The target is the ribosomal protein S18 acetylase RimI-like enzyme from Actinomycetes.

Target sequence: MLLIRPPAPADPSPPPAGIALRAPTPEDIEPLGRTYFASYPPGVACATEPEAIEDIRRTYAGEYGVLDLAASRVAIDQTDSRSDTTNAVPDHRGFLAVDLQPIVGAALVVERGPWDDAPDCPFLIEVFTHPTHRRQGLAQALLTTCLTPDAPLALRVQDNNTPAIALYQRLGFRPS

Starting minibinder: NEAAARYYSEETIENAEVLIENLRKVGTPEALEVAQRIRDELLNGAGTPEERREVLERLMRKARLLLKKYGLTLGAAYLQ

This is the structural model for those sequences.
């Protein structure tokens, strides 16, 4: 079913402690694809991790609508014991950890849904969270950060996805 | 159906039926072809049980990728 949240004041939920939200970049494609693959049971979304990375690359290429990086968010786990300081010690392979912050979730927004009669508004094409970071309010934080007072947000959800429909309705999404 | 239950879990059959329904709602020639191939594989697949499962899994992944072009993703199903 198609759900639309009308423009309304949004009060973004803060992310869980130790998590930062930022706009995705092209450099995020591979780590984002790995988290995308991990976010579903084996074989549900993609058969392999390379296929999941390729699907994210297709998302960036606009196969599912023109990706709006500024409207999109990735969730970054900042609770890493490694740090980039003058005292930083490389791991056993000589690699500095400051350049490796795991992506643990995403909300990907396109400028418009990719089908002919899609609503003329931003569309949430994908949202997922890594299994290790569930039940912390991360999905709500990602979603509320994508909401603005200036534009509606549309999404589609499978009719039998009762938990997702309940979440979206609590956030003010309504059947269209 | 009963024949499909010999080779596939109830969850797999239910997921395949949801994909078929959504592909039929999209209604393009490609979507209808994929829906038909999934139905045919459920009812009349050939080969060993393992070969049948592999073919169905490939068709269902193809269906999910096709449906994503219409904004139908798995997204929030696993968000909790």
């Amino acid at each position: 079913m198609l759900l639309i949240r009308p423009p309304a004041p949004a009060d973004p939920s803060p992310p869980p402690a130790g998590i930062a939200l930022r706009a995705p970049t092209p450099e995020d494609i591979e780590p984002l694809g790995r988290t995308y693959f991990a976010s579903y049971p084996p074989g549900v979304a993609c058969a392999t991790e390379p296929e999941a990375i390729e699907d994210i690359r297709r998302t960036y290429a606009g196969e599912y609508g023109v990706l709006d990086l500024a409207a999109s968010r990735v969730a970054i786990d900042q609770t890493d014991s490694r740090s980039d300081t003058t005292n930083a010690v490389p791991d056993h392979r000589g690699f500095l950890a400051v350049d490796l912050q795991p992506i643990v979730g995403a909300a990907l927004v396109v400028e418009r849904g990719p089908w002919d009669d899609a609503p003329d508004c931003p569309f949430l094409i994908e949202v997922f969270t890594h299994p290790t970071h569930r039940r912390q309010g991360l999905a709500q934080a990602l979603l509320t950060t994508c909401l603005t007072p200036d534009a509606p947000l549309a999404l589609r959800v499978q009719d039998n996805n009762t938990p997702a429909i309940a979440l979206y309705q609590r956030l003010g999404f309504r059947p269209s | 159906n009963e024949a499909a239950a010999r080779y596939y879990s109830e969850e797999t059959i239910e997921n395949a039926e949801v994909l078929i329904e959504n592909l039929r709602k999209v209604g393009t020639p490609e979507a209808l072809e994929v829906a038909q191939r999934i139905r045919d594989e459920l009812l009349n697949g050939a080969g060993t049980p393992e070969e049948r499962r592999e073919v169905l899994e490939r068709l269902m992944r193809k269906a999910r990728l096709l449906l994503k072009k219409y904004g139908l993703t798995l997204g929030a199903a696993y968000l909790q």

Every structure here, and every gain, loss or tie in binding, is computed rather than measured.

## Mutant 1

L74→F in the binder: keep or toss, binding-wise?

Prediction: Keep; binding improves over the start. In the binder's C-terminal loop, leucine rests against target Y40, V44 and A45. Phenylalanine trades A45 for target Q158, suggesting that its longer reach suits this arrangement of the loop. Binder R64 also gains a hydrogen bond to the target's A45 backbone. This mutant becomes the baseline, the best design so far, on which the next is built.

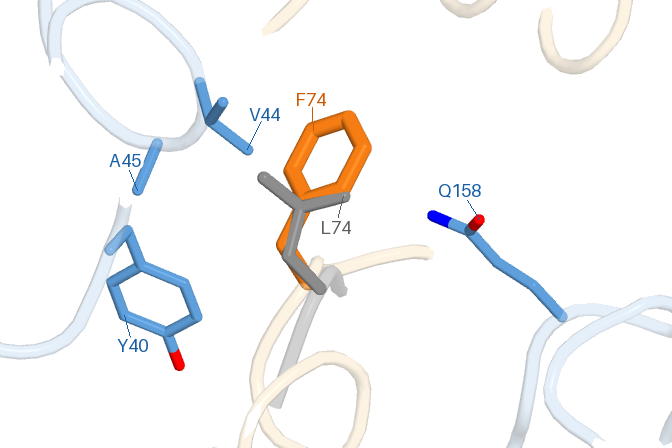
L74→F beside target Y40, V44, A45 and Q158, with the old side chain gray, the new one orange and target residues blue. Each close-up shows one of several predicted models, with close polar atoms joined by dashes; some don't hold up in repeat predictions, and the text doesn't count them.

## Mutant 2

Does binding survive T73→S intact?

Prediction: Yes, essentially intact. Threonine in this loop position leans on target E126, whereas serine hydrogen-bonds to the target's I125 backbone. Binder K68 loses its contact with I125, so gains and losses may cancel. The baseline keeps T73.

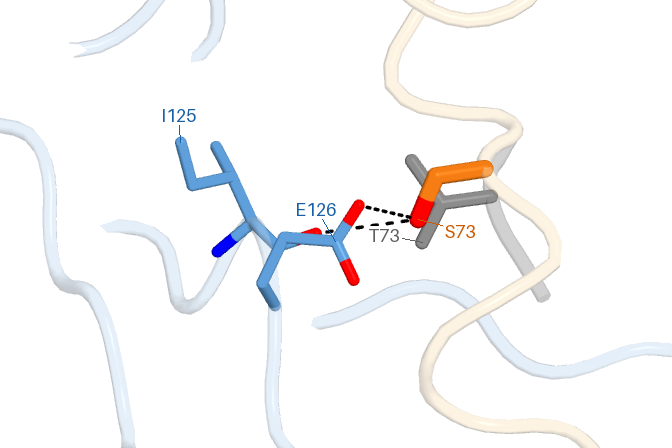
T73→S near target I125 and E126.

## Mutant 3

Does Y78→N help or hurt?

Prediction: It hurts. The loop tyrosine lies against target Y40 and P41. Asparagine adds a hydrogen bond to the target's S39 backbone but gives up P41. That bond apparently cannot replace a broad ring lying on proline, and Y78 stays.

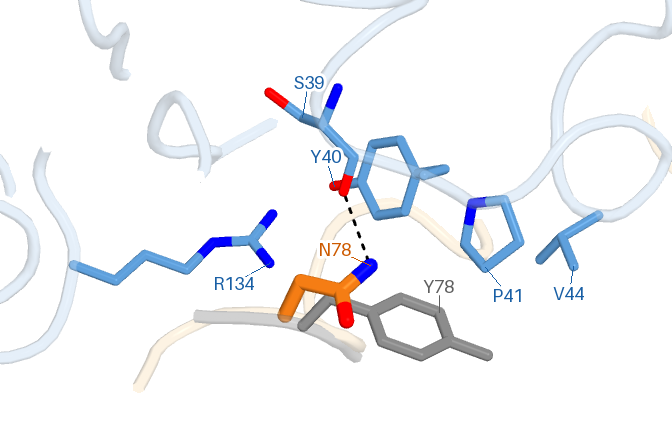
Y78→N among target S39, Y40, P41 and R134.

## Mutant 4

Is K69→R worth making in the binder?

Prediction: Probably, yes; binding improves. Both side chains reach target Y64 from helix 4, but arginine adds a salt bridge with target E63, which seems to outweigh the nearby positive charge of target R58. Binder Y70 also picks up contacts with target R156. R69 joins the baseline.

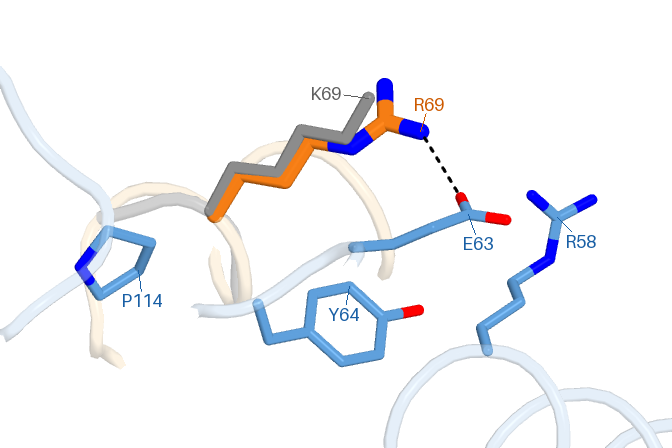
K69→R with target R58, E63 and Y64.

## Mutant 5

F74→L: keep or toss?

Prediction: Toss; binding worsens sharply. The reversion exchanges target Q158 for A45 again, and binder R64 loses its hydrogen bond to the A45 backbone. In this setting, the ring may support contacts beyond its own. The baseline retains F74.

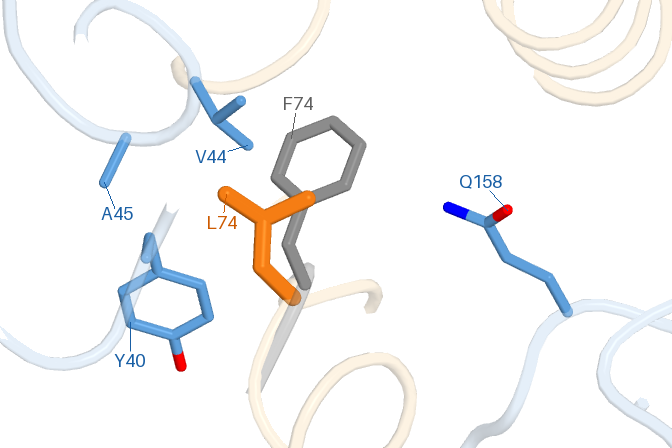
F74→L beside target Y40, V44, A45 and Q158.

## Mutant 6

Does binding survive F74→M/A77→H/Q80→W intact?

Prediction: No, it weakens. Along the loop, methionine loses target Q158, histidine only grazes target N161 as alanine does, and tryptophan settles on target P163. Hydrogen bonds from binder Y70 to target R156 and from binder L79 to target T129 disappear. No single mutation can be blamed, and none is kept.

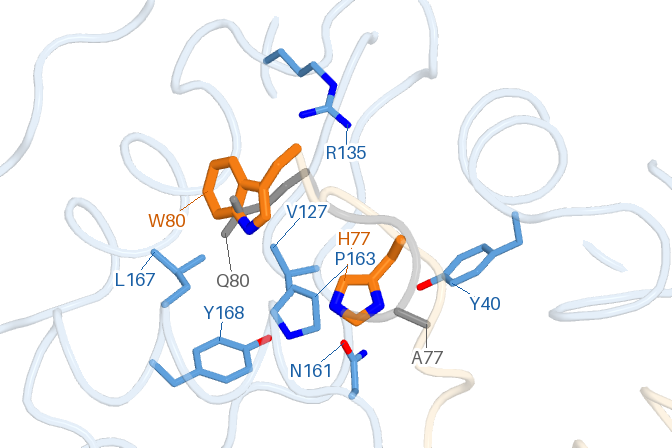
Q80→W and A77→H near target R135, N161, P163 and L167.

## Mutant 7

Does R64→A help or hurt?

Prediction: It hurts badly. From helix 4, arginine forms a salt bridge with target E51, hydrogen-bonds to the target's A45 backbone and lies along A45 and C46. Alanine has neither the charge nor the reach for this, which probably explains the drop. R64 stays.

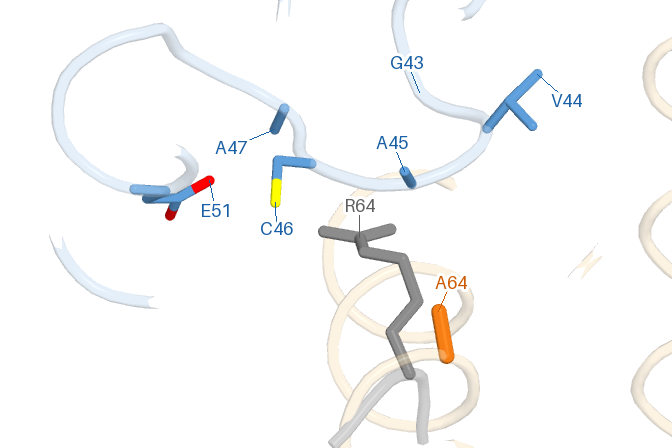
R64→A with target A45, C46 and E51.

## Mutant 8

What about N15→H/R64→A/L79→F: worth it?

Prediction: Probably not; binding falls steeply. In the baseline, N15 on helix 2 skims target P42, G43 and V44, while loop residue L79 nestles among target V127, F128, T129 and A139. The mutant cannot be placed reliably, so its contacts offer no explanation. R64→A is very costly alone, leaving the other mutations' effects unclear. All are dropped.

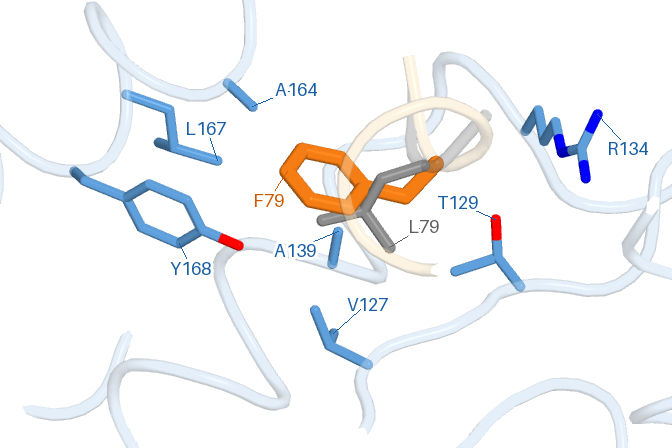
L79→F with target V127, T129, A139 and Y168.

## Mutant 9

Y78→W: keep or toss, binding-wise?

Prediction: Either; binding is about the same. Tryptophan preserves the contacts with target Y40 and P41 and the backbone hydrogen bond to target R134, though binder F74 loses target Q158. Taken with the asparagine result, this suggests that an aromatic face matters here. The baseline keeps Y78.

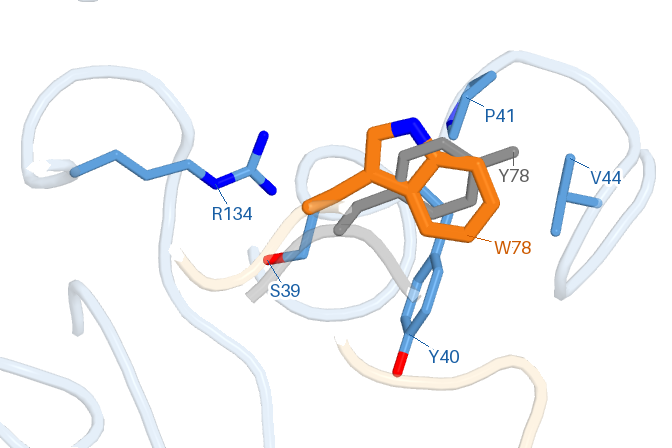
Y78→W beside target Y40, P41 and R134.

## Mutant 10

Does binding come through L65→F/R69→K/F74→L intact?

Prediction: Yes, roughly intact. On helix 4, F65 meets target R58 and Y64 just as leucine does, and K69 gives up the salt bridge with target E63. L74 keeps target V44 but loses Y40 and Q158. Both reversions undo earlier gains, so F65 may compensate, but the contacts do not show how. The baseline stands.

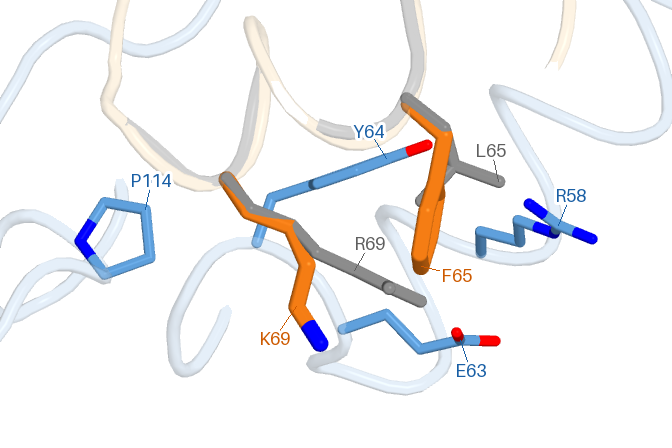
R69→K and L65→F near target R58, E63 and Y64.

## Mutant 11

Does E21→R/V26→I/L65→A help or hurt?

Prediction: It helps. Positions 21 and 26, on helix 2, have no lasting contact with the target before or after, and A65 only brushes target R58 and Y64, where leucine sits snugly. Binder Y70 and F74 also lose contacts. None of this explains the gain or singles out a mutation. All three enter the baseline.

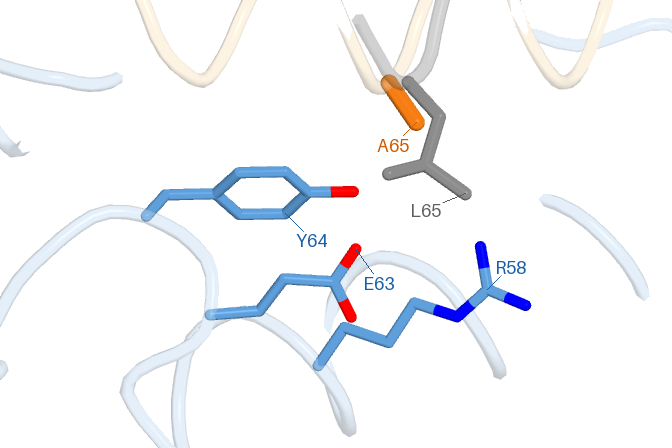
L65→A beside target R58, E63 and Y64.

## Mutant 12

Is T73→L worth a try?

Prediction: Probably, yes; binding strengthens. Threonine touches target E126, whereas leucine lodges against target Y40, V44 and A45, with a backbone hydrogen bond to Y40. The binder shifts, bringing its E11 and N15 onto target T48 and A47, while its R64 loses the salt bridge with target E51. A larger hydrophobic side chain plausibly anchors this new pose. L73 is carried forward.

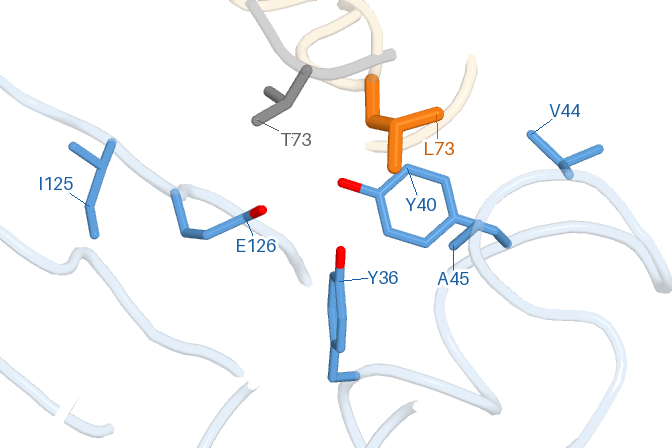
T73→L with target Y40, V44, A45 and E126.

## Mutant 13

Does binding survive the binder mutation T48→S?

Prediction: Yes, with little change. Neither side chain at this loop position stays in touch with the target. Binder R64 gains a hydrogen bond to target Y36, without evident benefit. The baseline keeps its threonine.

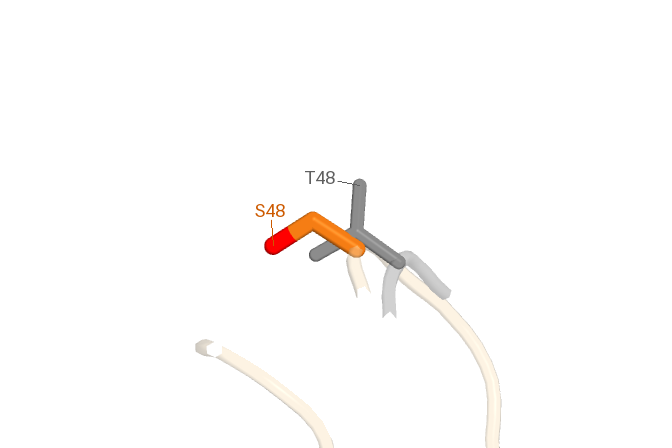
T48→S in the binder, with no target residue close enough to draw.

## Mutant 14

Does R61→Q/L79→F help or hurt?

Prediction: It hurts. On helix 4, glutamine forfeits arginine's salt bridge with target E63 and meets target E51 instead. F79 keeps target A139 but leaves strand residues V127 and F128 for A164, L167 and Y168. The pose shifts, and binder E11 and N15 lose their hold on target T48 and A47. Either mutation could be responsible, and neither is kept.

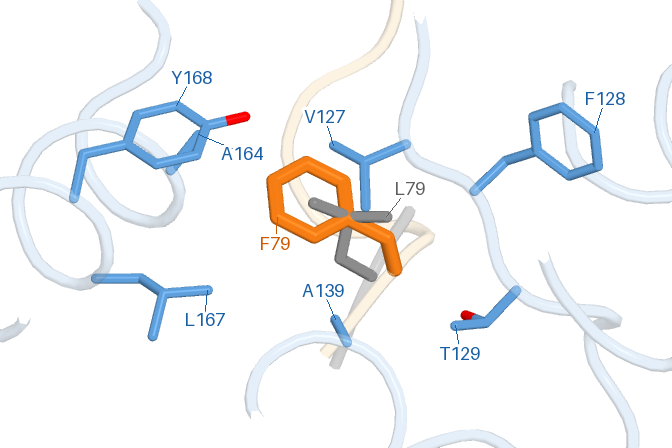
L79→F among target V127, F128, A139, L167 and Y168.

## Mutant 15

F74→L/A77→E: keep or toss?

Prediction: Keep; binding improves. In the baseline's pose, F74 lies along target L124 to V127. Leucine instead sits against target L124 and Y168, with a backbone hydrogen bond to Y168, while E77 scarcely reaches target N161. Binder K68 gains contact with target I125. New surroundings may explain why leucine is now acceptable, though the two effects cannot be separated. Both join the baseline.

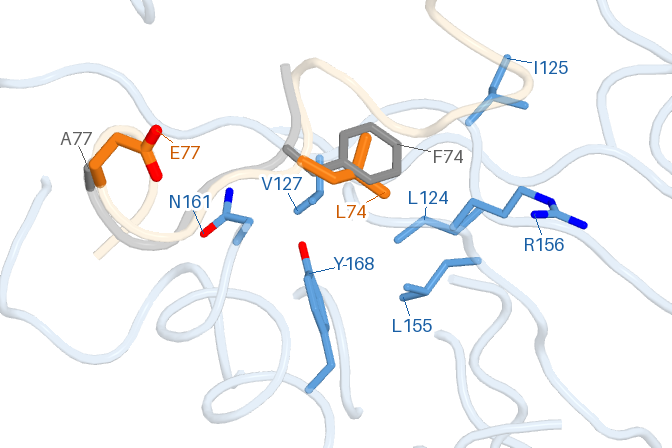
F74→L and A77→E near target L124, N161 and Y168.

## Mutant 16

Would A65→F be worth it?

Prediction: Not for binding; no real change is expected. The ring keeps target Y64 and adds P114 and W115, and binder R64 regains its salt bridge with target E51. Binder K68 and L73 lose target I125 and V44, respectively, perhaps offsetting this. A65 stays.

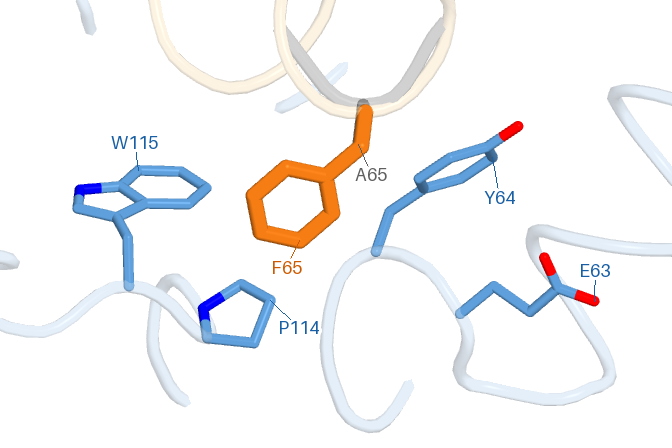
A65→F beside target Y64, P114 and W115.

## Mutant 17

L73→V: keep or toss, binding-wise?

Prediction: Toss; binding worsens greatly. Leucine fits against target Y36, Y40, V44 and A45, whereas valine ends up at target I125 and R156. The binder moves, and its E11 and N15 lose contacts with target T48 and A47. Like threonine and serine, valine is probably too short to hold leucine's site. L73 stays.

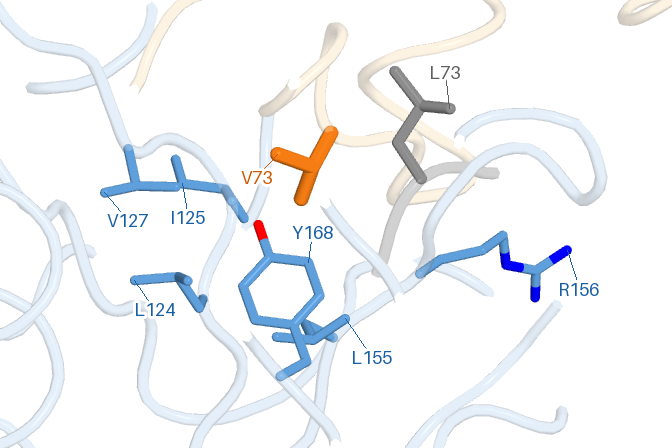
L73→V with target I125, L155 and R156, the old binder laid onto the new pose.

## What does this target want from a binder?

The best design overall is mutant 15: NEAAARYYSEETIENAEVLIRNLRKIGTPEALEVAQRIRDELLNGAGTPEERREVLERLMRKARALLKRYGLLLGAEYLQ

It carries E21→R/V26→I/L65→A/K69→R/T73→L/A77→E, with position 74 back at leucine. Its predicted binding is far better than the start's, and its interface is modelled with confidence.

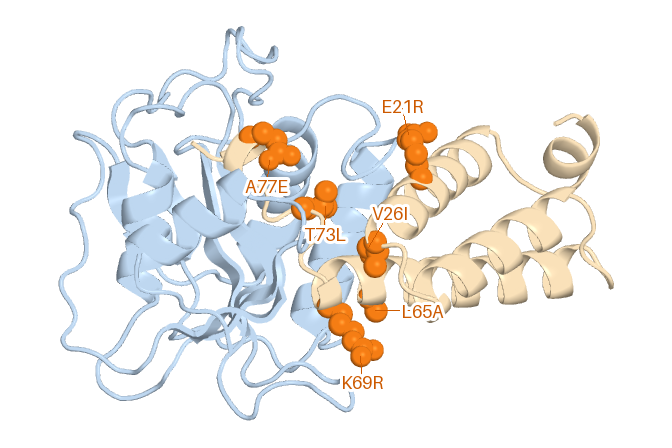
The final complex, with the target pale blue, the binder pale orange and side chains that differ from the start as orange spheres.

The predictions favor a hydrophobic C-terminal loop on the binder: leucine at 73 against target Y36, Y40, V44 and A45, an aromatic ring at 78 on target Y40 and P41, and probably leucine at 79 by target V127, F128 and A139. Position 74 depends on context, with phenylalanine favored in the early pose and leucine, alongside E77, in the final one.

On helix 4 they favor long, positive side chains, most clearly arginine at 64 and 69. In the final model, binder R61 pairs with target E63, R64 with target D55, K68 with target D55 and E126, and R69 with target D117. Helix 2 adds hydrogen bonds from binder E11, N15, R21 and N22 to the target loop spanning G43 to T48. Binder position 65 accepts small or large side chains.

The predictions argue against valine at 73, alanine at 64 and asparagine at 78, and against assuming that a side chain keeps its value once the pose has moved.